# Designing a minibinder for a Proteus mirabilis protein

The target is ABC-three component system middle component 2, from Proteus mirabilis.

Target sequence: MGEIMKKINMENPFNNNIEYGLRAILLLQAMYPKKCDLDLLSYLDYIVVHSGDFDQELCSLHAPIPNRKNEVFIRRSLLENGLKLYSNYCFVKPIYEPNGIFYELTEECEPFLDSLSEEYTKQVKLRAKWVVEKYSLMNLKELKEELKNTTEPVSSEIAFHMSISKEER

Starting binder sequence: MDESIEKLIEFAEFLADELGEFLPEEEAFKEEIKEVIENSKDRKELRRLIIAYVRILIDTILAIQHEYRKEEFEEEEEE

In silico complex, binder last:
């Protein structure tokens, strides 16, 4: 284990799609029956992994990010690619609606997710439940404004992206 | 017969390949999966067993990534 960790010391050795896709479908599980598009998942995923910035009683799962602009673009892309990975293996489906693309777990996904037992997965499940409960009364617009105030370099780019999505309606 | 079982087997193989050198008994693991497929008498049980292998592989990947994140936290404290 120690030699393996030294070999991968500066970069994640695994396909990021595995982890990002897993967190996405765990968030979808926690959000059910509320539908989630990729933008909402991106916001919730950020809050989950940096939960210490949003609640004094939680520790963040990921280190603070000094260059948040690059991480935000990468996060959305990794979540999308992760959802594609799990969709290819029949755990999630994209649902195409006039107002956007949403994601729905398959029947196969629920028992798989319930069986996960690794500590990281447990901590993600706990935070997914927490984030859904914390923001259950906010609509998507209110949630986006809340994140704007917390993630200064990210908020302007997220707002631009949402403006583009709105025009496509 | 059941496309979802075939997809689960493909996923287990994909995850094993992703682990690569972090799974030093990779060929033994793949042989175990083959034995489960050949010896299973019930397709519902086969599906359940393959899901369990997928779970183990994902749990292993996450455990290794968790150790990587601990080192990342330590490096940022030194900045």
């Amino acid at each position: 284990m120690g030699e393996i960790m030294k070999k991968i010391n500066m970069e994640n050795p695994f396909n990021n799609n595995i982890e990002y896709g897993l967190r996405a479908i765990l968030l979808l599980q926690a959000m059910y029956p509320k539908k989630c598009d990729l933008d909402l998942l991106s916001y919730l995923d950020y809050i989950v992994v940096h939960s210490g910035d949003f609640d004094q009683e939680l520790c963040s799962l990921h280190a603070p990010i000094p260059n948040r602009k690059n991480e935000v673009f990468i996060r959305r892309s990794l979540l999308e690619n992760g959802l594609k990975l799990y969709s290819n293996y029949c755990f999630v489906k994209p649902i195409y609606e006039p107002n956007g693309i949403f994601y729905e777990l398959t029947e196969e996904c629920e028992p798989f997710l319930d069986s996960l037992s690794e500590e990281y997965t447990k901590q993600v499940k706990l935070r997914a439940k927490w984030v859904v409960e914390k923001y259950s009364l906010m609509n998507l617009k209110e949630l986006k404004e809340e994140l704007k105030n917390t993630t200064e370099p990210v908020s302007s780019e997220i707002a631009f992206h949402m403006s583009i999505s709105k025009e496509e309606r | 017969m059941d496309e979802s079982i075939e997809k689960l087997i493909e996923f287990a193989e994909f995850l094993a390949d992703e682990l690569g050198e972090f799974l030093p008994e990779e060929e033994a693991f793949k042989e175990e999966i083959k034995e489960v497929i050949e010896n299973s008498k019930d397709r519902k049980e086969l599906r359940r067993l393959i899901i369990a292998y997928v779970r183990i592989l994902i749990d292993t990947i996450l455990a290794i990534q968790h150790e990587y994140r601990k080192e990342e936290f330590e490096e940022e404290e030194e900045e």

All structures and binding outcomes here are computed predictions, not measurements.

## Variant 1

Does L19→M + E21→Y + F22→T strengthen the starting binder's hold on the target?

Prediction: No, binding stays roughly where it was. At the end of the binder's first helix, M19 rests on target F14 as leucine did. In the following loop, Y21 gives up a salt bridge to target K7, and T22 loses contact with target F14. The accompanying helix 3 residue stays clear of the target. These loop contacts appear dispensable, and the starting design remains the current lead.

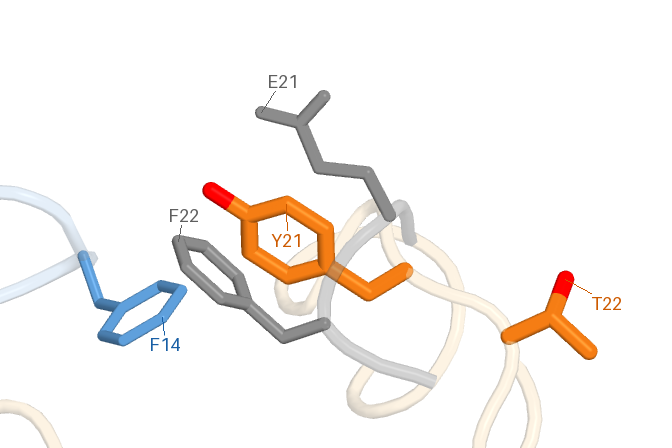
E21→Y and F22→T near target F14, with the old binder laid onto the new pose, old side chains in gray, new ones in orange and target residues in blue. Each close-up shows one of several predicted models, with close polar atoms joined by dashes; the text goes by what most predictions agree on, which may be fewer bonds.

## Variant 2

Does R47→F + I51→A + Q65→H + Y68→E leave binding unchanged?

Prediction: No, binding goes down. All four sites lie in the binder's third helix. F47 still touches target E108 but cannot form arginine's salt bridge, and A51 loses a faint contact with target F112. H65 trades target N12 and F14 for a hydrogen bond to E19. E68 abandons tyrosine's packing on target M10 and E11, along with its hydrogen bond to the M10 backbone. Any of these losses may contribute, and the variant is dropped.

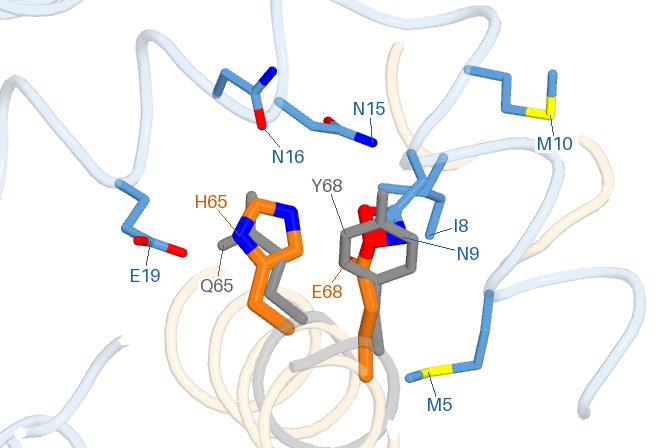
Y68→E and Q65→H, with target residues including M10, N15 and E19.

## Variant 3

Is Q65→R affinity-enhancing, affinity-reducing or affinity-neutral?

Prediction: Affinity-enhancing. Like glutamine, this helix 3 arginine packs against target N12 and hydrogen-bonds to it, though it no longer lies against target F14. The contacts alone do not explain the gain. A positive charge may suit the neighbourhood of target E19, but no salt bridge appears in this model. The variant becomes the current lead.

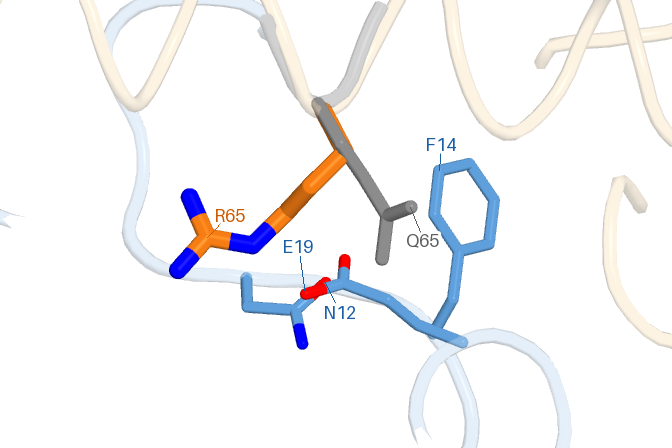
Q65→R beside target N12, F14 and E19.

## Variant 4

Would L15→V + E21→Q + R65→E + E71→Q hurt how this binder sticks to the target?

Prediction: Yes, it is expected to hurt badly. In helix 1, the shorter V15 only grazes target I18, where leucine packed. E65 keeps the hydrogen bond to target N12 but brings a negative charge close to target E19. Q21 makes no lasting contact, while Q71 picks up target M5. Poorer packing and charge repulsion are plausible causes, though neither is isolated. The current lead stands.

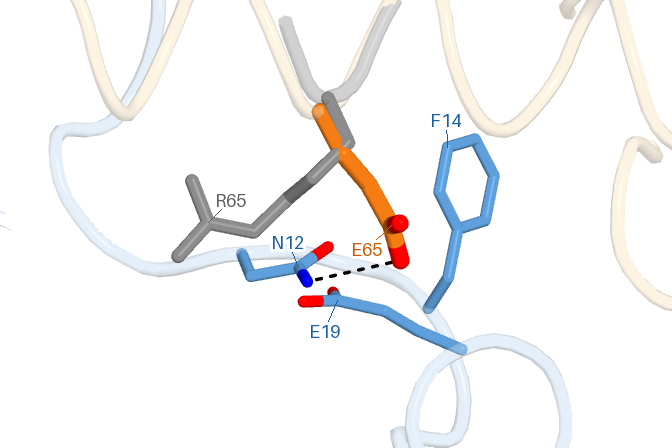
R65→E beside target N12, F14 and E19.

## Variant 5

Is binding impaired by L62→M?

Prediction: Not at all; it is enhanced. Methionine in helix 3 retains leucine's contacts with target L22, E118 and Y120 and also reaches E19. Nearby, binder R65 now forms a salt bridge with target E19, while binder I61 and R55 gain packing on target I18 and F112, respectively. The flexible side chain may let the whole helix settle more closely. M62 joins R65 in the current lead.

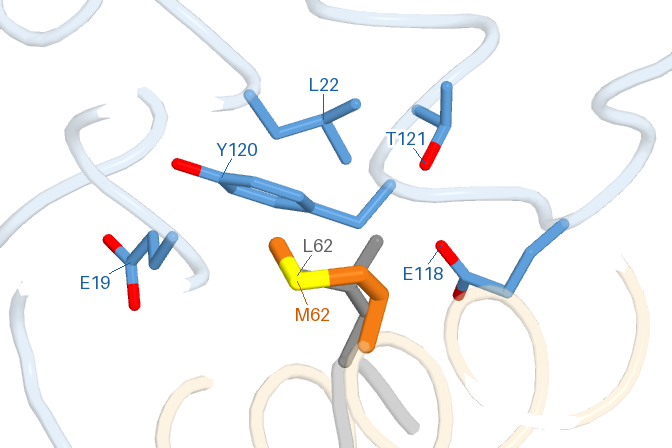
L62→M among target E19, L22, E118, Y120 and T121.

## Variant 6

Does E10→D + E18→F + D59→E + F73→L rate as positive, negative or null for affinity?

Prediction: Negative, most likely. In helix 1, F18 adds packing but forfeits glutamate's hydrogen bond to the backbone of target N15. In helix 3, the longer E59 keeps the backbone hydrogen bonds to target S117 and E118 but loses the one to the S117 side chain. D10 and L73 behave much like their predecessors. The binder also shifts, losing the contact between its F14 and target I18. The lost polar bonds may matter, and none of these substitutions is kept.

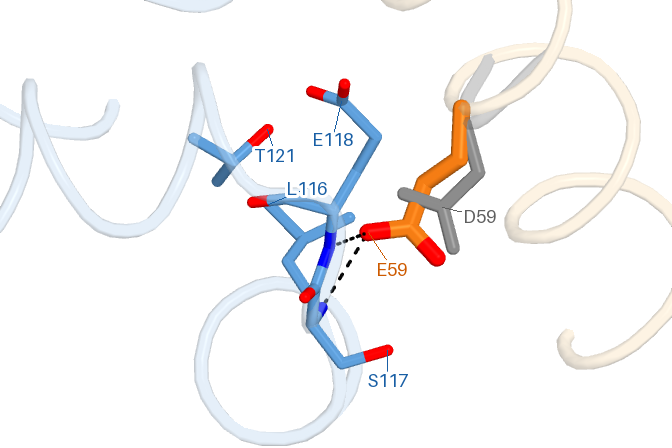
D59→E beside target L116, S117, E118 and T121.

## Variant 7

Does F14→Y strengthen the binder's grip?

Prediction: No, binding stays about the same. The helix 1 ring still sits on target I18 and L85, and tyrosine adds a hydrogen bond to target N15. That bond may merely repay the cost of taking a hydroxyl out of water. The current lead keeps phenylalanine.

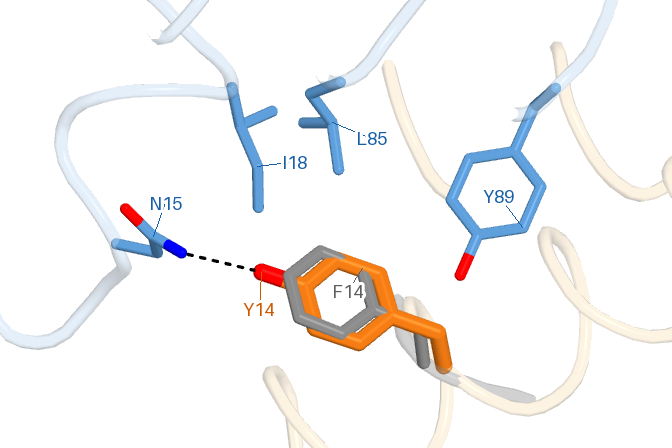
F14→Y among target N15, I18, L85 and Y89.

## Variant 8

Does R69→K leave binding unchanged?

Prediction: Yes, essentially unchanged. In helix 3, arginine forms a salt bridge with target E19, hydrogen-bonds to H62 and packs on H62 and Y120. Lysine holds none of these contacts. However, it also avoids arginine's close approach to the positive target R23, and binder H66 gains a hydrogen bond to target E19. These effects may cancel. R69 stays.

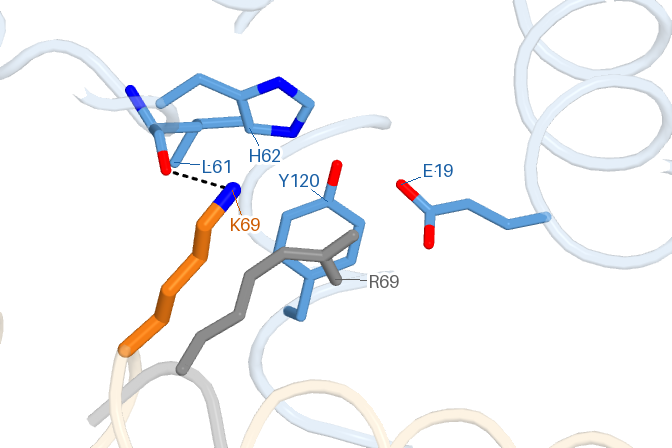
R69→K with target E19, L61, H62 and Y120.

## Variant 9

Which category fits F11→L + D59→F + E72→D + E79→F: affinity-enhancing, affinity-reducing or affinity-neutral?

Prediction: Strongly affinity-reducing. Binder F11, in helix 1, spans target L85, Y86, Y89 and F91, whereas leucine reaches only Y89. F59 cannot make aspartate's hydrogen bonds to target S117 and E118. D72 sits near the like-charged target E11, and F79, at the binder's tip, stays off the target. Weakening an aromatic cluster and a polar anchor together probably accounts for the fall. The variant is discarded.

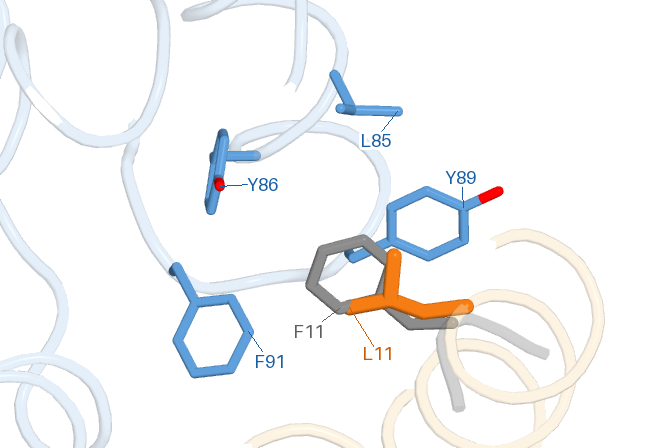
F11→L against target L85, Y86, Y89 and F91.

## Variant 10

Would R47→Y + I64→L + E72→D + E76→D hurt binding?

Prediction: No, likely no real effect. Along helix 3, Y47 packs on target E108 without the salt bridge, and L64 covers target F14 as isoleucine did. Neither new aspartate engages the target. The salt bridge from position 47 therefore looks nonessential, although fresh packing of binder I51 on target F91 may compensate. The current lead is retained.

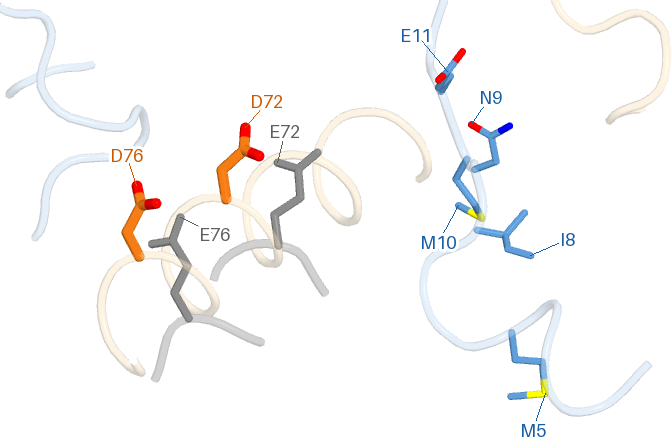
E72→D and E76→D, with target M5, I8, N9, M10 and E11.

## Variant 11

Is binding impaired by L15→P?

Prediction: Yes, severely. Leucine packs on target I18, but with proline the binder can no longer be placed reliably on the target. Proline lacks the backbone NH that a helix needs, so it probably distorts helix 1 as well as removing the leucine contact. L15 stays.

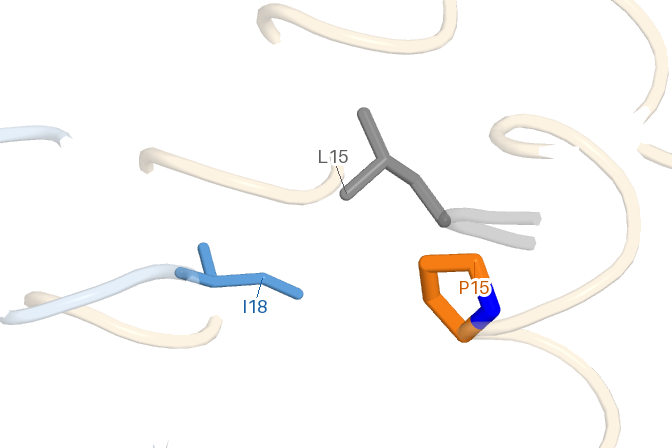
L15→P with target I18.

## Variant 12

Is S4→K + L8→W + R55→K + E79→Q positive, negative or null for affinity?

Prediction: Positive, most likely. Early in helix 1, K4 packs on target C90 and forms a salt bridge with E108. W8 keeps leucine's contact with target F91, extends to E108 and hydrogen-bonds to the Y89 backbone, as an indole NH can. In helix 3, K55 preserves packing on target F112, S115 and L116 while adding hydrogen bonds to S117 and the S115 backbone. Q79 remains outside the interface. The gain cannot be assigned to one substitution, and all four enter the current lead.

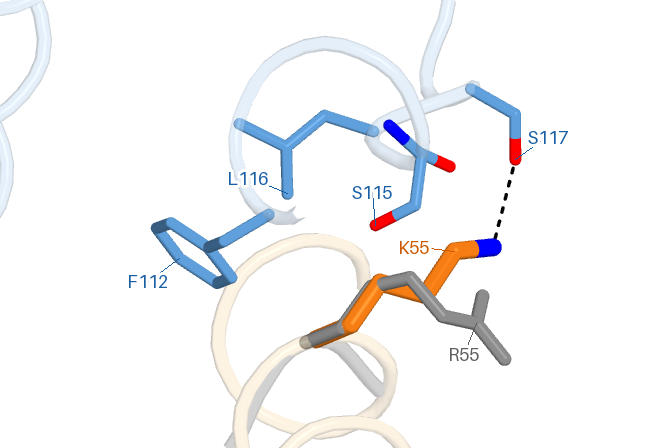
R55→K beside target F112, S115, L116 and S117.

## Variant 13

Does K4→R + F14→W + D59→P + E72→K strengthen the binder's hold?

Prediction: No, binding gets much weaker. R4 loses target C90 and the E108 salt bridge. The bulkier W14 leaves target I18 and L85 for target F14. P59 forfeits the hydrogen bonds to target S117 and E118 and may bend helix 3, while K72 has no lasting partner. The binder shifts, and its W8 loses the bond to target Y89. With so much disturbed, no single cause stands out. The current lead is unchanged.

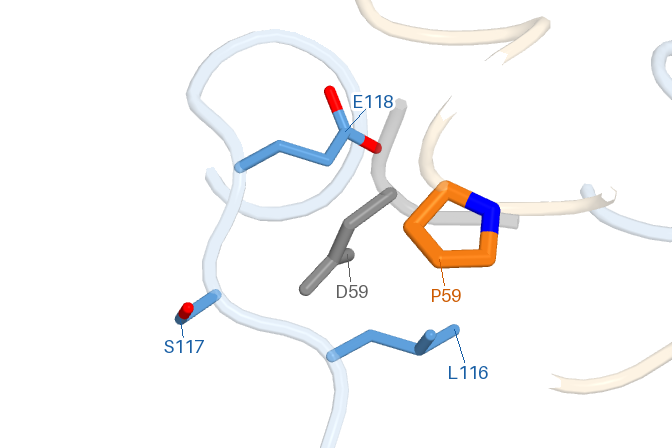
D59→P beside target L116, S117 and E118.

## Variant 14

Does E10→K + F22→E + K55→I + E76→K leave binding unchanged?

Prediction: Yes, about unchanged. I55 packs on target F112, S115 and L116 but lacks lysine's hydrogen bonds. In the loop, E22 lets go of target P13 and F14, while K10 only brushes target Y89. Late in helix 3, K76 gains contact with target A63 and a hydrogen bond to the P64 backbone. Gains may balance losses, and the variant is not adopted.

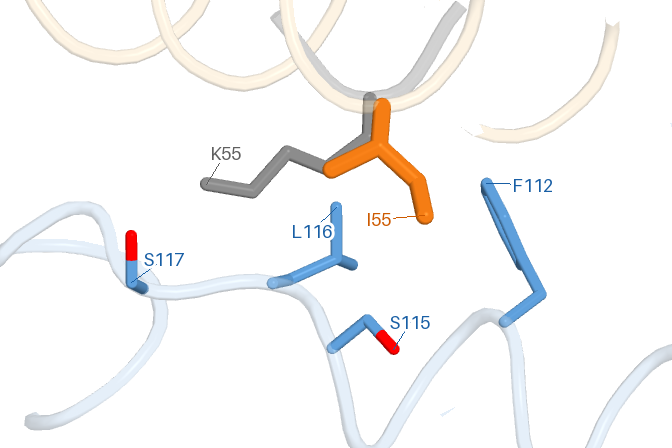
K55→I beside target F112, S115, L116 and S117.

## Variant 15

Is A63→G affinity-enhancing, affinity-reducing or affinity-neutral?

Prediction: Affinity-neutral. Alanine's methyl group in helix 3 rests on target E118, which glycine hardly reaches. This small contact seems to contribute little. The current lead keeps alanine.

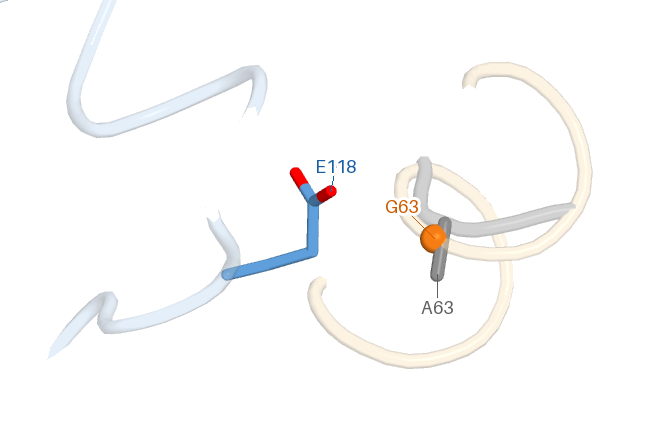
A63→G next to target E118.

## Variant 16

Would F22→L + M62→I + R65→I + Y68→M hurt how the binder sticks?

Prediction: No, probably no real effect. I62 touches the same target residues as methionine. I65 packs on target E19 but loses the salt bridge there and the hydrogen bond to N12. L22 moves to target I8, and M68 lies against target M5, I8 and P13. Extra nonpolar packing near the start of the target chain may offset the lost polar bonds. The current lead stands.

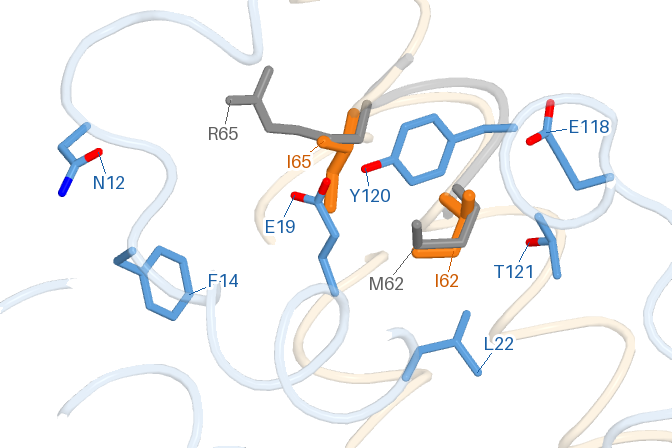
M62→I and R65→I, with target residues including N12, E19, L22, E118 and Y120.

## Variant 17

Is binding impaired by F14→Y, now that the binder carries K4, W8, K55 and Q79?

Prediction: No, it is preserved. Tyrosine again keeps the packing on target I18 and L85 and hydrogen-bonds to N15. The site appears to accept the hydroxyl without rewarding it, so phenylalanine stays.

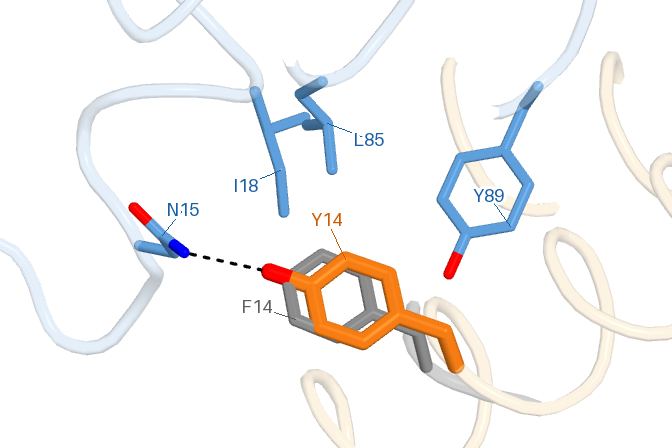
F14→Y with target N15, I18, L85 and Y89.

## Variant 18

Does I61→V rate as positive, negative or null for affinity?

Prediction: Null, most likely. The smaller helix 3 side chain still covers target F14 but no longer reaches I18, and binder K55 loses its bond to the target S115 backbone. Neither contact appears essential. The current lead keeps isoleucine.

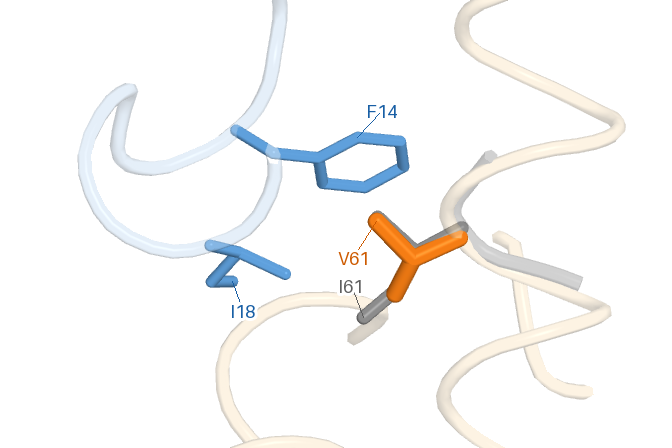
I61→V beside target F14 and I18.

## What does this target want from a binder?

The best design is variant 12, which carries S4→K + L8→W + R55→K + L62→M + Q65→R + E79→Q. Its modelled interface is confident, and it is predicted to bind far better than the starting design.

Final binder sequence: MDEKIEKWIEFAEFLADELGEFLPEEEAFKEEIKEVIENSKDRKELRRLIIAYVKILIDTIMAIRHEYRKEEFEEEEEQ

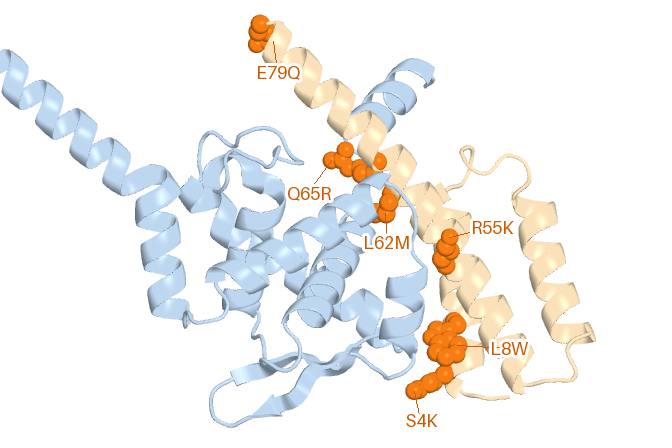
The final complex, with the target in pale blue, the binder in pale orange and side chains that differ from the start as orange spheres.

In helix 1, the predictions favor large nonpolar side chains: F11 against target L85, Y86, Y89 and F91, phenylalanine or tyrosine at 14 against target I18 and L85, and L15 against target I18. Binder K4 and W8 extend this face toward target E108, though their benefit is seen only as part of a group.

In helix 3, they favor D59 for hydrogen bonding to target S117 and E118. Every replacement there fares worse, albeit always alongside other substitutions. M62, against target L22 and Y120, and R65, near target N12 and E19, each improve predicted binding alone, although a variant with isoleucine at both holds level. Binder position 55 packs on target F112 and L116 as either lysine or isoleucine, and positions 21, 22, 61, 63 and 69 tolerate the changes seen in the neutral variants.

The clearest thing to avoid is proline within a binding helix. With less certainty, the predictions also disfavor smaller side chains at binder positions 11 and 15, tryptophan at 14, and glutamate at 68 or at 65, where it faces the target's own E19.